# A helical minibinder for an ArsR family regulator

The target is an ArsR family transcriptional regulator from Pseudomonadota, possibly a single domain of the protein. The site is mostly helical, combining nonpolar patches with charged side chains along a helix near the N-terminus.

Target sequence: MMDMLSEEAVRMKERVEEASAFLKSLANPDRLLVACALVDGERSVRELEDLLGIRQPGLSQQLGALREAGLVVARKAGKQVFYRLADPRVETFITTMHALFCAPQAGRGGDGDGH

Starting binder, 90 residues in three helices: NNSSEEDLEKLLEIINLMIEILEKLRKAFDEAEKENGEITEEDKERIKKEIRKEAESAFKKIAEENPDNPKVIRAAIAGLDFVRAVLNAL

The predicted pose of the binder on its target:
């Protein structure tokens, strides 16, 4: 393999760095709540403010951090800006953790049978 | 909504533990490369085994500290599975 930096070693470090950066982008309570709010689909900035109670400029900072990390994308429609989850890995992670934390505690009897 | 805030705090604790373990993994690779001039297959497998064992211990401790909270236990398992998936991809 290559002498100075093995291609495999560089790839391994990049994989670890990607996983770490992904987790760090979500290691903030407001960013986690924003990501959870986007699991079911696109939302405007106004909808996010209303749902989460996060005031500006804090919400814009968290959306900016998520966009910089590549986890959300923005779409302009007139005066409104809409956000959605950009990365299938983010959708999978949030859905898994959301279901584990936010699964209905009372609903095993009825809901579990119909799947 | 104290229950929702507590659940979020536990999720963040688990995410931060996952980050801590991945930083240890990165540092172990850096140390092996510094010592040997490369990361050998033997180094890789040793480091993966050590990190896997540490992750299992750390997330088991979180589950043991929260025996009456199935949400925390399930999240700890998911966190361990995430670390395992990263290790398996190496």
């Amino acid at each position: 393999m290559m002498d100075m930096l093995s291609e495999e070693a560089v790839r391994m470090k990049e994989r670890v760095e990607e996983a770490s950066a992904f987790l760090k982008s979500l290691a903030n309570p407001d960013r986690l709540l924003v990501a959870c709010a986007l699991v079911d689909g696109e939302r405007s900035v106004r909808e996010l403010e209303d749902l989460l109670g996060i005031r500006q400029p804090g919400l814009s900072q968290q959306l900016g951090a998520l966009r910089e990390a590549g986890l959300v994308v923005a779409r302009k429609a007139g005066k409104q800006v809409f956000y959605r989850l950009a990365d299938p890995r983010v959708e999978t992670f949030i859905t898994t953790m959301h279901a584990l934390f936010c699964a209905p505690q009372a609903g095993r009897g009825g809901d579990g049978d119909g799947h | 909504n104290n229950s929702s805030e507590e659940d979020l705090e536990k999720l963040l604790e688990i995410i931060n533990l996952m980050i801590e373990i991945l930083e240890k993994l990165r540092k172990a690779f850096d140390e092996a490369e510094k010592e040997n001039g490369e990361i050998t297959e033997e180094d890789k497998e040793r480091i993966k085994k050590e990190i896997r064992k540490e992750a299992e211990s750390a997330f088991k401790k979180i589950a043991e500290e929260n025996p009456d909270n199935p949400k925390v236990i399930r999240a700890a398992i998911a966190g361990l599975d995430f670390v395992r998936a990263v290790l398996n991809a190496l």

Every structure and binding effect described here is a computed prediction, however plausible, and none has been measured. Each step edits the best binder so far, called the parent, and is compared with it.

## The two ends of the interface

Step 1 is L8F+K44I+L90F. Binder L8 packs against target P29, L32 and L33, binder K44 against target M12, and binder L90 against target M12 and V16. The variant is predicted to bind worse, so the parent stays. The new rings lose target P29 and V16, I44 only grazes target L5 and E8, and binder I39 leaves target M12. The bulkier rings may fit poorly, though no single edit can be blamed.

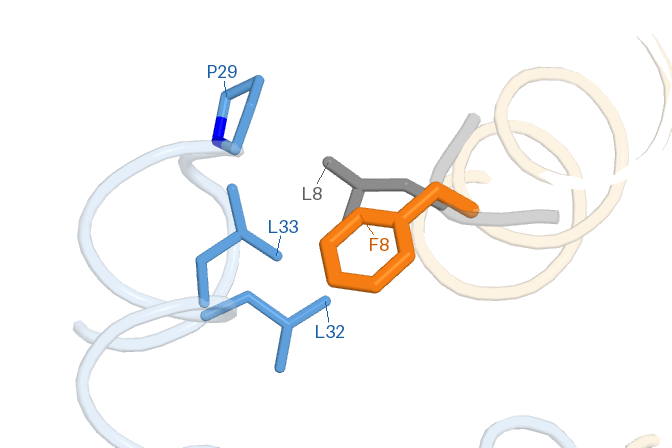
Binder L8F beside target P29, L32 and L33, with the old side chain gray, the new one orange and target residues blue. Each close-up shows one of several predicted models, with close polar atoms joined by dashes; the discussion ignores those that don't recur across predictions.

Step 2, A75Q, changes a helix 3 alanine that rests on target F101. Predicted affinity rises, and this variant becomes the parent. Glutamine touches the same residue. Its longer side chain might cover the ring more fully, but the contacts alone do not explain the gain.

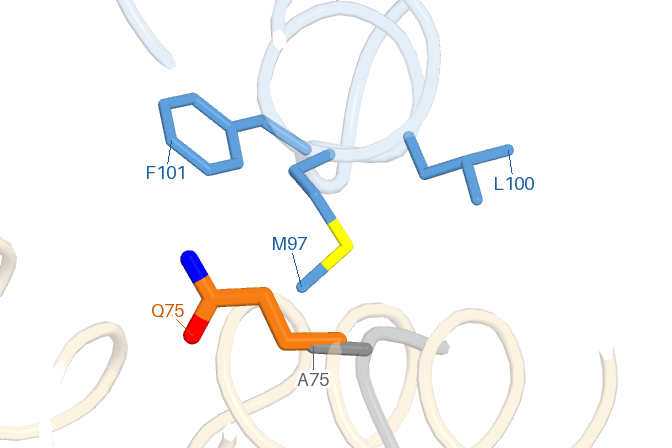
Binder A75Q with target M97, L100 and F101.

In step 3, D7L replaces an aspartate early in helix 1 that has no lasting contact with the target. The variant is predicted to bind about as well as the parent and is set aside. Leucine does reach target F101, so an added nonpolar contact need not bring a benefit.

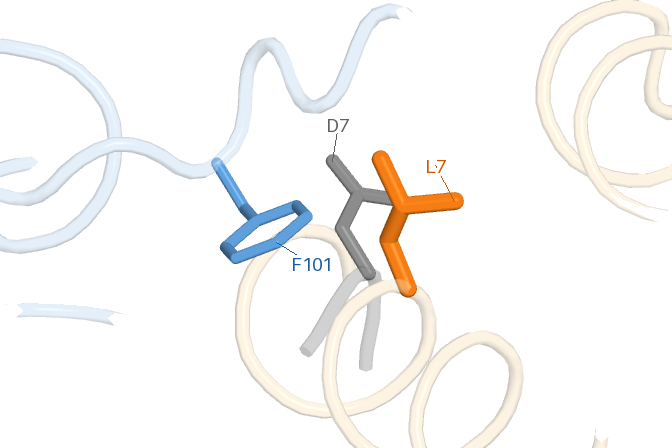
Binder D7L near target F101, with the old binder overlaid on the new pose.

Step 4 makes N1S at the binder's N-terminus, which lies clear of the target. Predicted affinity is essentially unchanged, and the parent remains. Serine finds no partner either, which probably accounts for the indifference.

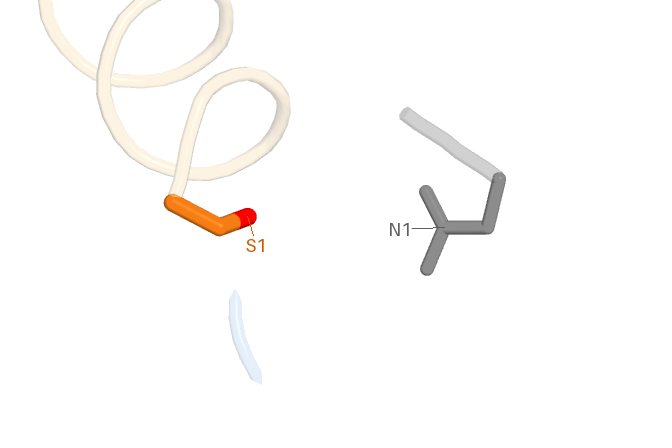
Binder N1S, with the old binder overlaid on the new pose and no target residue near enough to draw.

Step 5 combines R26N+A78R+L90H. Binder R26 brushes target V16 and E17, binder A78 brushes target T96, M97 and L100, and binder L90 lies against target R15 and V16. These edits are expected to hurt and are dropped. N26 packs against target V16 and R78 hydrogen-bonds to the backbone of target T96, but H90 only skims target R11 and R15. Despite some new packing elsewhere, binder E33 loses its salt bridge to target K13, and binder I39 loses target M12. Those losses may outweigh the gains.

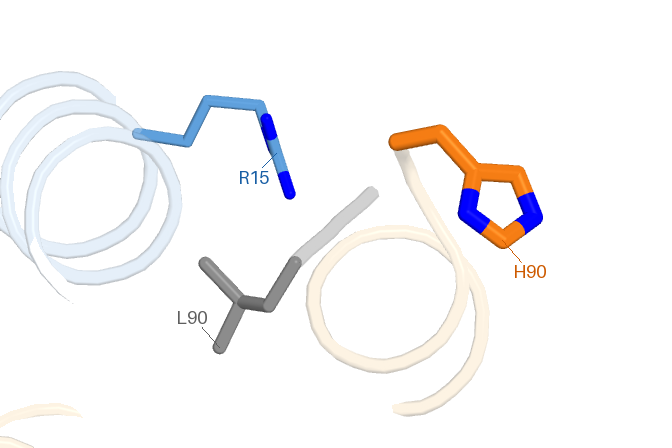
Binder L90H near target R15, with the old binder overlaid on the new pose.

## Along helices 1 and 3

Step 6, F29E, alters a helix 1 phenylalanine that lies against target K13. Predicted affinity falls sharply, and the edit is rejected. No reliable complex emerges, so the new contacts are unknown. Glutamate might seem a natural partner for lysine, but the ring probably covers the lysine's hydrocarbon stem, close to target M12 and V16, where burying a charge would be costly.

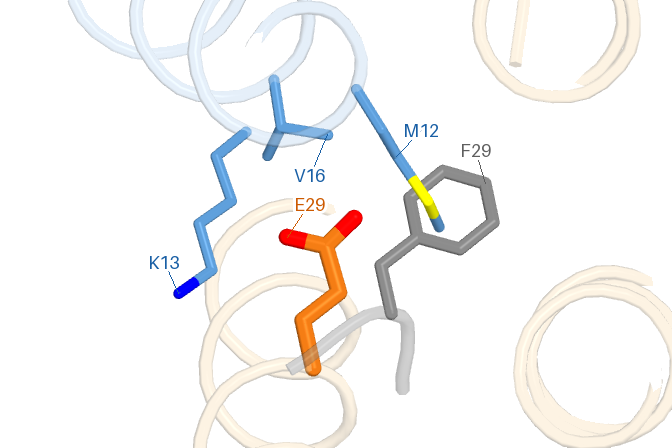
Binder F29E with target M12, K13 and V16.

Step 7 is L22R+E33V+F82L. Binder L22 sits on target A19 and S20, binder E33 forms a salt bridge with target K13, and binder F82 meets target A19, L23 and F93. The variant is expected to be a much weaker binder and is discarded. Its placement on the target is uncertain. Crowding a large cation against small residues, removing a charge pair and shrinking an aromatic side chain could each contribute.

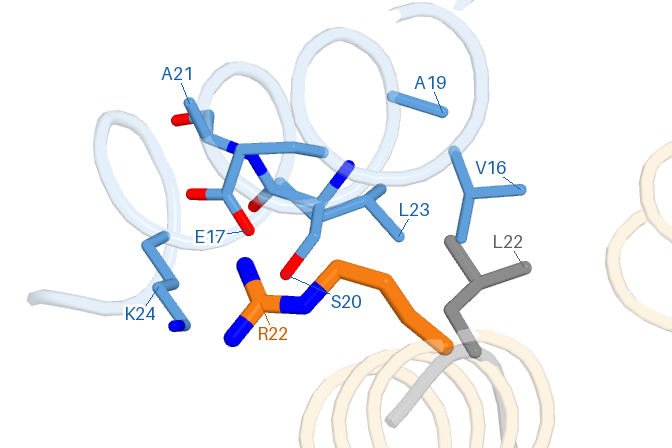
Binder L22R, overlaid on the parent's pose, with target V16, E17, A19, S20, A21, L23 and K24.

Step 8 brings R26D+Q75M+A89S. Binder R26 lightly touches target V16 and E17, binder Q75 packs against target F101, and binder A89 just reaches target R15. Little changes in predicted affinity, so the parent is retained. D26 puts a like charge beside target E17, M75 keeps the contact with target F101, and S89 makes a backbone hydrogen bond with target R15. The effects may be small or may cancel.

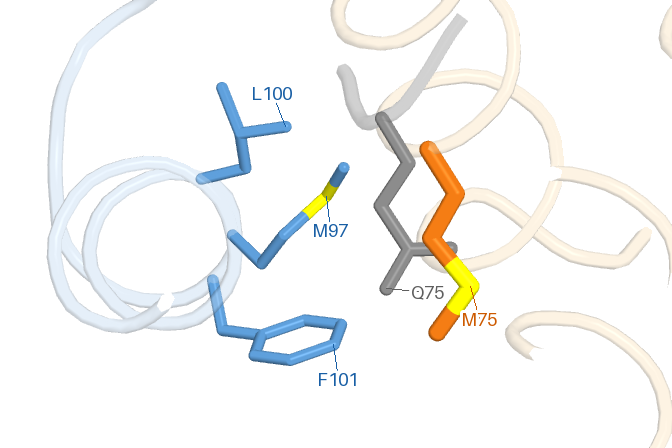
Binder Q75M with target M97, L100 and F101.

In step 9, the edits are L12N+L25E+K71L. Binder L12 nestles against target A27, N28, P29 and L32, binder L25 covers target V16, and binder K71 leans on target F101. This variant is predicted to bind far worse and is not kept. It has no dependable binding position. Turning two packing leucines polar is the likeliest cause, though the edits are not separated.

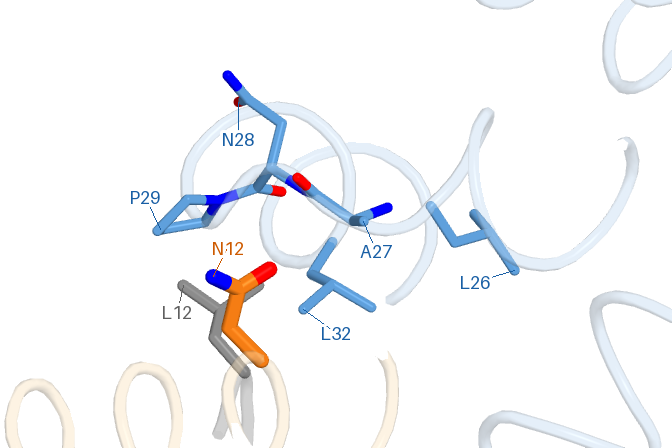
Binder L12N with target L26, A27, N28, P29 and L32.

Step 10 makes F82A, at the helix 3 ring that contacts target A19, L23 and F93. The edit is expected to hurt badly, and the parent stands. Alanine makes no sustained contact with the target. Because this edit comes alone, it shows how much the prediction depends on the phenylalanine, which probably fills a nonpolar hollow that a methyl group leaves empty.

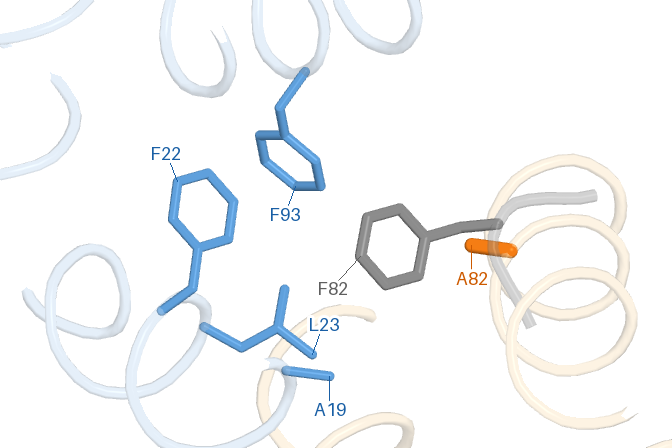
Binder F82A with target A19, F22, L23 and F93.

Step 11 joins D30E+Q75M+A78G. Binder D30 pairs with target K13, binder Q75 rests on target F101, and binder A78 grazes target T96, M97 and L100. The variant is expected to be a comparable binder and is not adopted. Only glancing contacts remain: E30 with target K13, M75 with target M97, and G78 with target T96 and M97. These positions appear to tolerate some loosening.

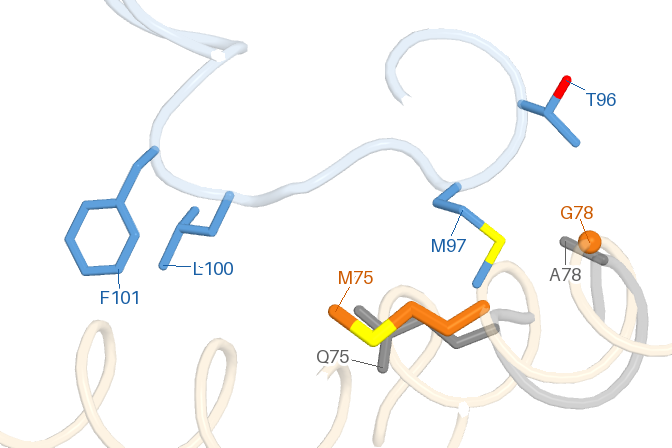
Binder Q75M+A78G with target T96, M97, L100 and F101.

## Helix 1, the following loop and nearby positions

Step 12 is D7L+F29I+E38G. Binder D7 has no steady partner, binder F29 lies against target K13, and binder E38, in the loop after helix 1, brushes target L5. The variant is expected to be a stronger binder, and it becomes the parent. L7 reaches target F101, I29 packs against target M12 as well as K13, and G38 skims target L5 and S6. Binder L90 loses target V16, but the loop engages: binder G37 makes a backbone hydrogen bond with target S6, binder I39 bonds backbone to backbone with target L5, and binder T40 packs against that leucine. Glycine's flexibility may let the loop settle, while isoleucine keeps position 29 nonpolar. D7L alone made little predicted difference, which points toward the other edits or the combination.

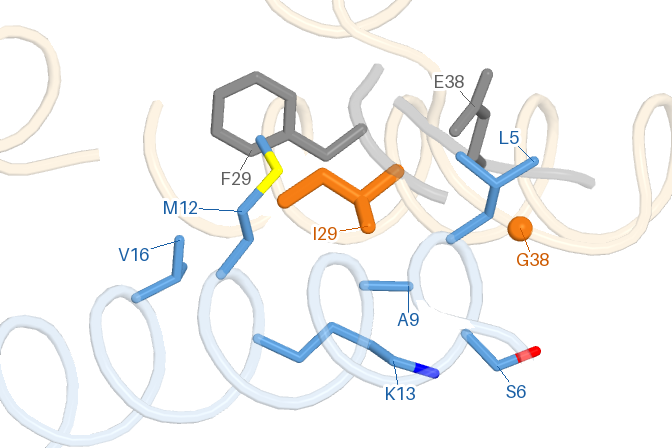
Binder F29I+E38G with target L5, S6, A9, M12, K13 and V16.

Step 13, A89S, changes an alanine that now makes a backbone hydrogen bond with target R15. Predicted affinity holds level, and the parent is unchanged. Serine only brushes that arginine, while binder E23 gains a salt bridge to target K24. The added hydroxyl seems to offer no net advantage.

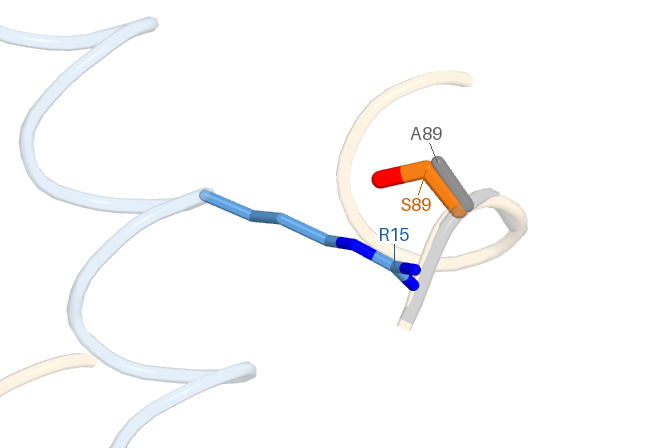
Binder A89S beside target R15.

Step 14 makes R26D+G38F+A78S. Binder R26 now packs against target K13 and pairs with target E17, binder G38 skims target L5 and S6, and binder A78 rests on target M97. The variant is predicted to bind about equally well and is left behind. D26 forms a salt bridge with target K13 as binder E33 loses its own, F38 grazes target S6, and S78 keeps target M97. The loop's backbone bonds to target L5 and S6 disappear, but binder E23, I29 and E33 gain contacts with target K24, A9 and L5, respectively. These may compensate, and neither the glycine nor those bonds appear indispensable.

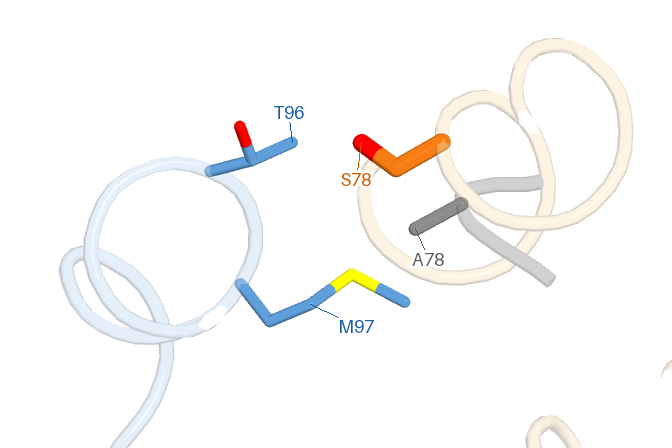
Binder A78S with target T96 and M97.

Step 15 combines I29V+I39Y+Q75L. Binder I29 covers target M12 and K13, binder I39 bonds to the backbone of target L5 and packs against target E8, A9 and M12, and binder Q75 just touches target M97. Predicted affinity falls steeply, so none of the edits is kept. V29 adds target A9, and L75 packs against target M97 and L100. Y39, however, loses target L5 and E8, and binder G37 loses target S6. Tyrosine may be too bulky here, but step 14 shed the same backbone bonds without predicted harm, so the contacts do not fully explain the drop.

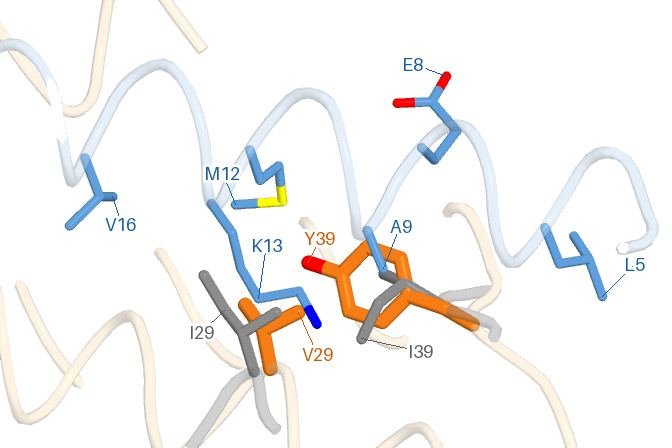
Binder I39Y+I29V with target L5, E8, A9, M12, K13 and V16.

## Around the rim

Step 16, D30E, lengthens a binder side chain that forms a salt bridge with target K13. The edit is expected neither to help nor to hurt, and the parent stays. Glutamate only grazes the lysine, binder L7 leaves target F101, and binder K44 approaches the like charge of target R11. As in step 11, this salt bridge seems dispensable, perhaps because binder E33 also pairs with the lysine.

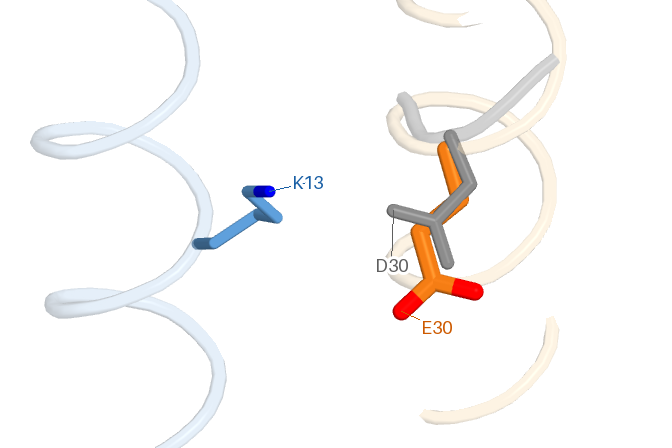
Binder D30E beside target K13.

In step 17, K71M replaces a helix 3 lysine lying against target L100. The variant is predicted to bind much as the parent does and is passed over. Methionine keeps that contact, and binder Q75 settles against target M97. A long hydrocarbon stem probably serves here with or without a charge.

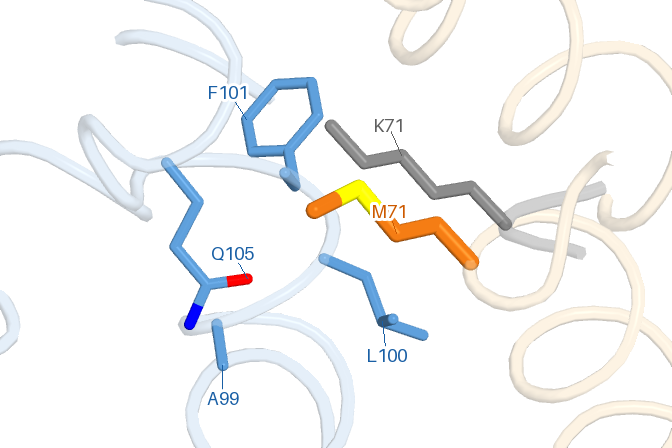
Binder K71M with target A99, L100, F101 and Q105.

Step 18, L90I, changes the binder's C-terminal leucine, which packs against target M12 and R15. Predicted affinity scarcely moves, and the parent is retained. Isoleucine touches the same residues, as might be expected from its similar size and chemistry.

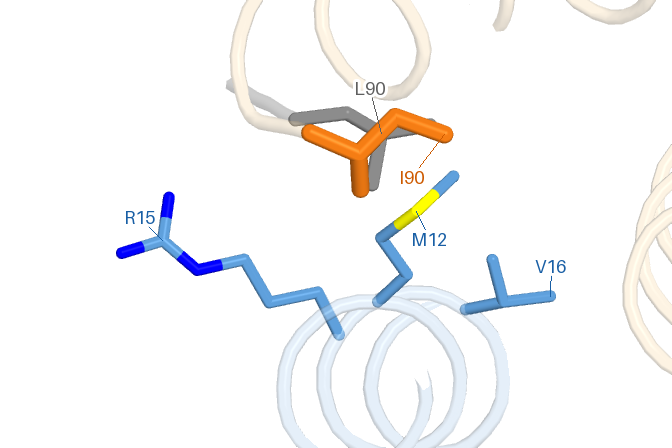
Binder L90I with target M12, R15 and V16.

## What the target wants

The best design is the product of step 12 and carries D7L+F29I+E38G+A75Q. It is predicted to bind far better than the starting binder, with a confidently modelled interface.

Final sequence: NNSSEELLEKLLEIINLMIEILEKLRKAIDEAEKENGGITEEDKERIKKEIRKEAESAFKKIAEENPDNPKVIRQAIAGLDFVRAVLNAL

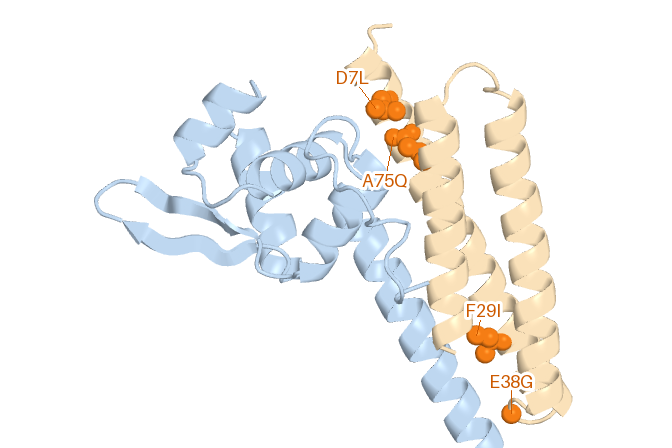
The final complex, with the target pale blue, the binder pale orange and side chains that differ from the start as orange spheres.

The predictions favor a nonpolar stripe along binder helix 1. Binder L8, L11, L12 and I15 gather around target L32, while binder M18, I19, L22 and L25 continue across target L23, A19 and V16. This stripe is supported mainly by contacts and combined edits. Single edits give firmer evidence for a large aromatic at binder position 82, against target A19, F22, L23 and F93, and for a nonpolar residue such as isoleucine at position 29, over target M12 and K13.

Toward the edges, the predictions favor glutamine over alanine at binder position 75, and are compatible with small residues at 78 and 89 and leucine or isoleucine at 90. Binder I39 holds the loop against target L5, E8, A9 and M12. Charge pairs border the stripe, with binder D30 and E33 at target K13 and binder R26 at target E17, but they appear more negotiable than the packing.

The clearest things to avoid are glutamate at binder position 29 and alanine at 82. Polar replacements for binder L12, L22 or L25, and aromatics at positions 8, 39 or 90, also call for caution, although each was seen only alongside other edits.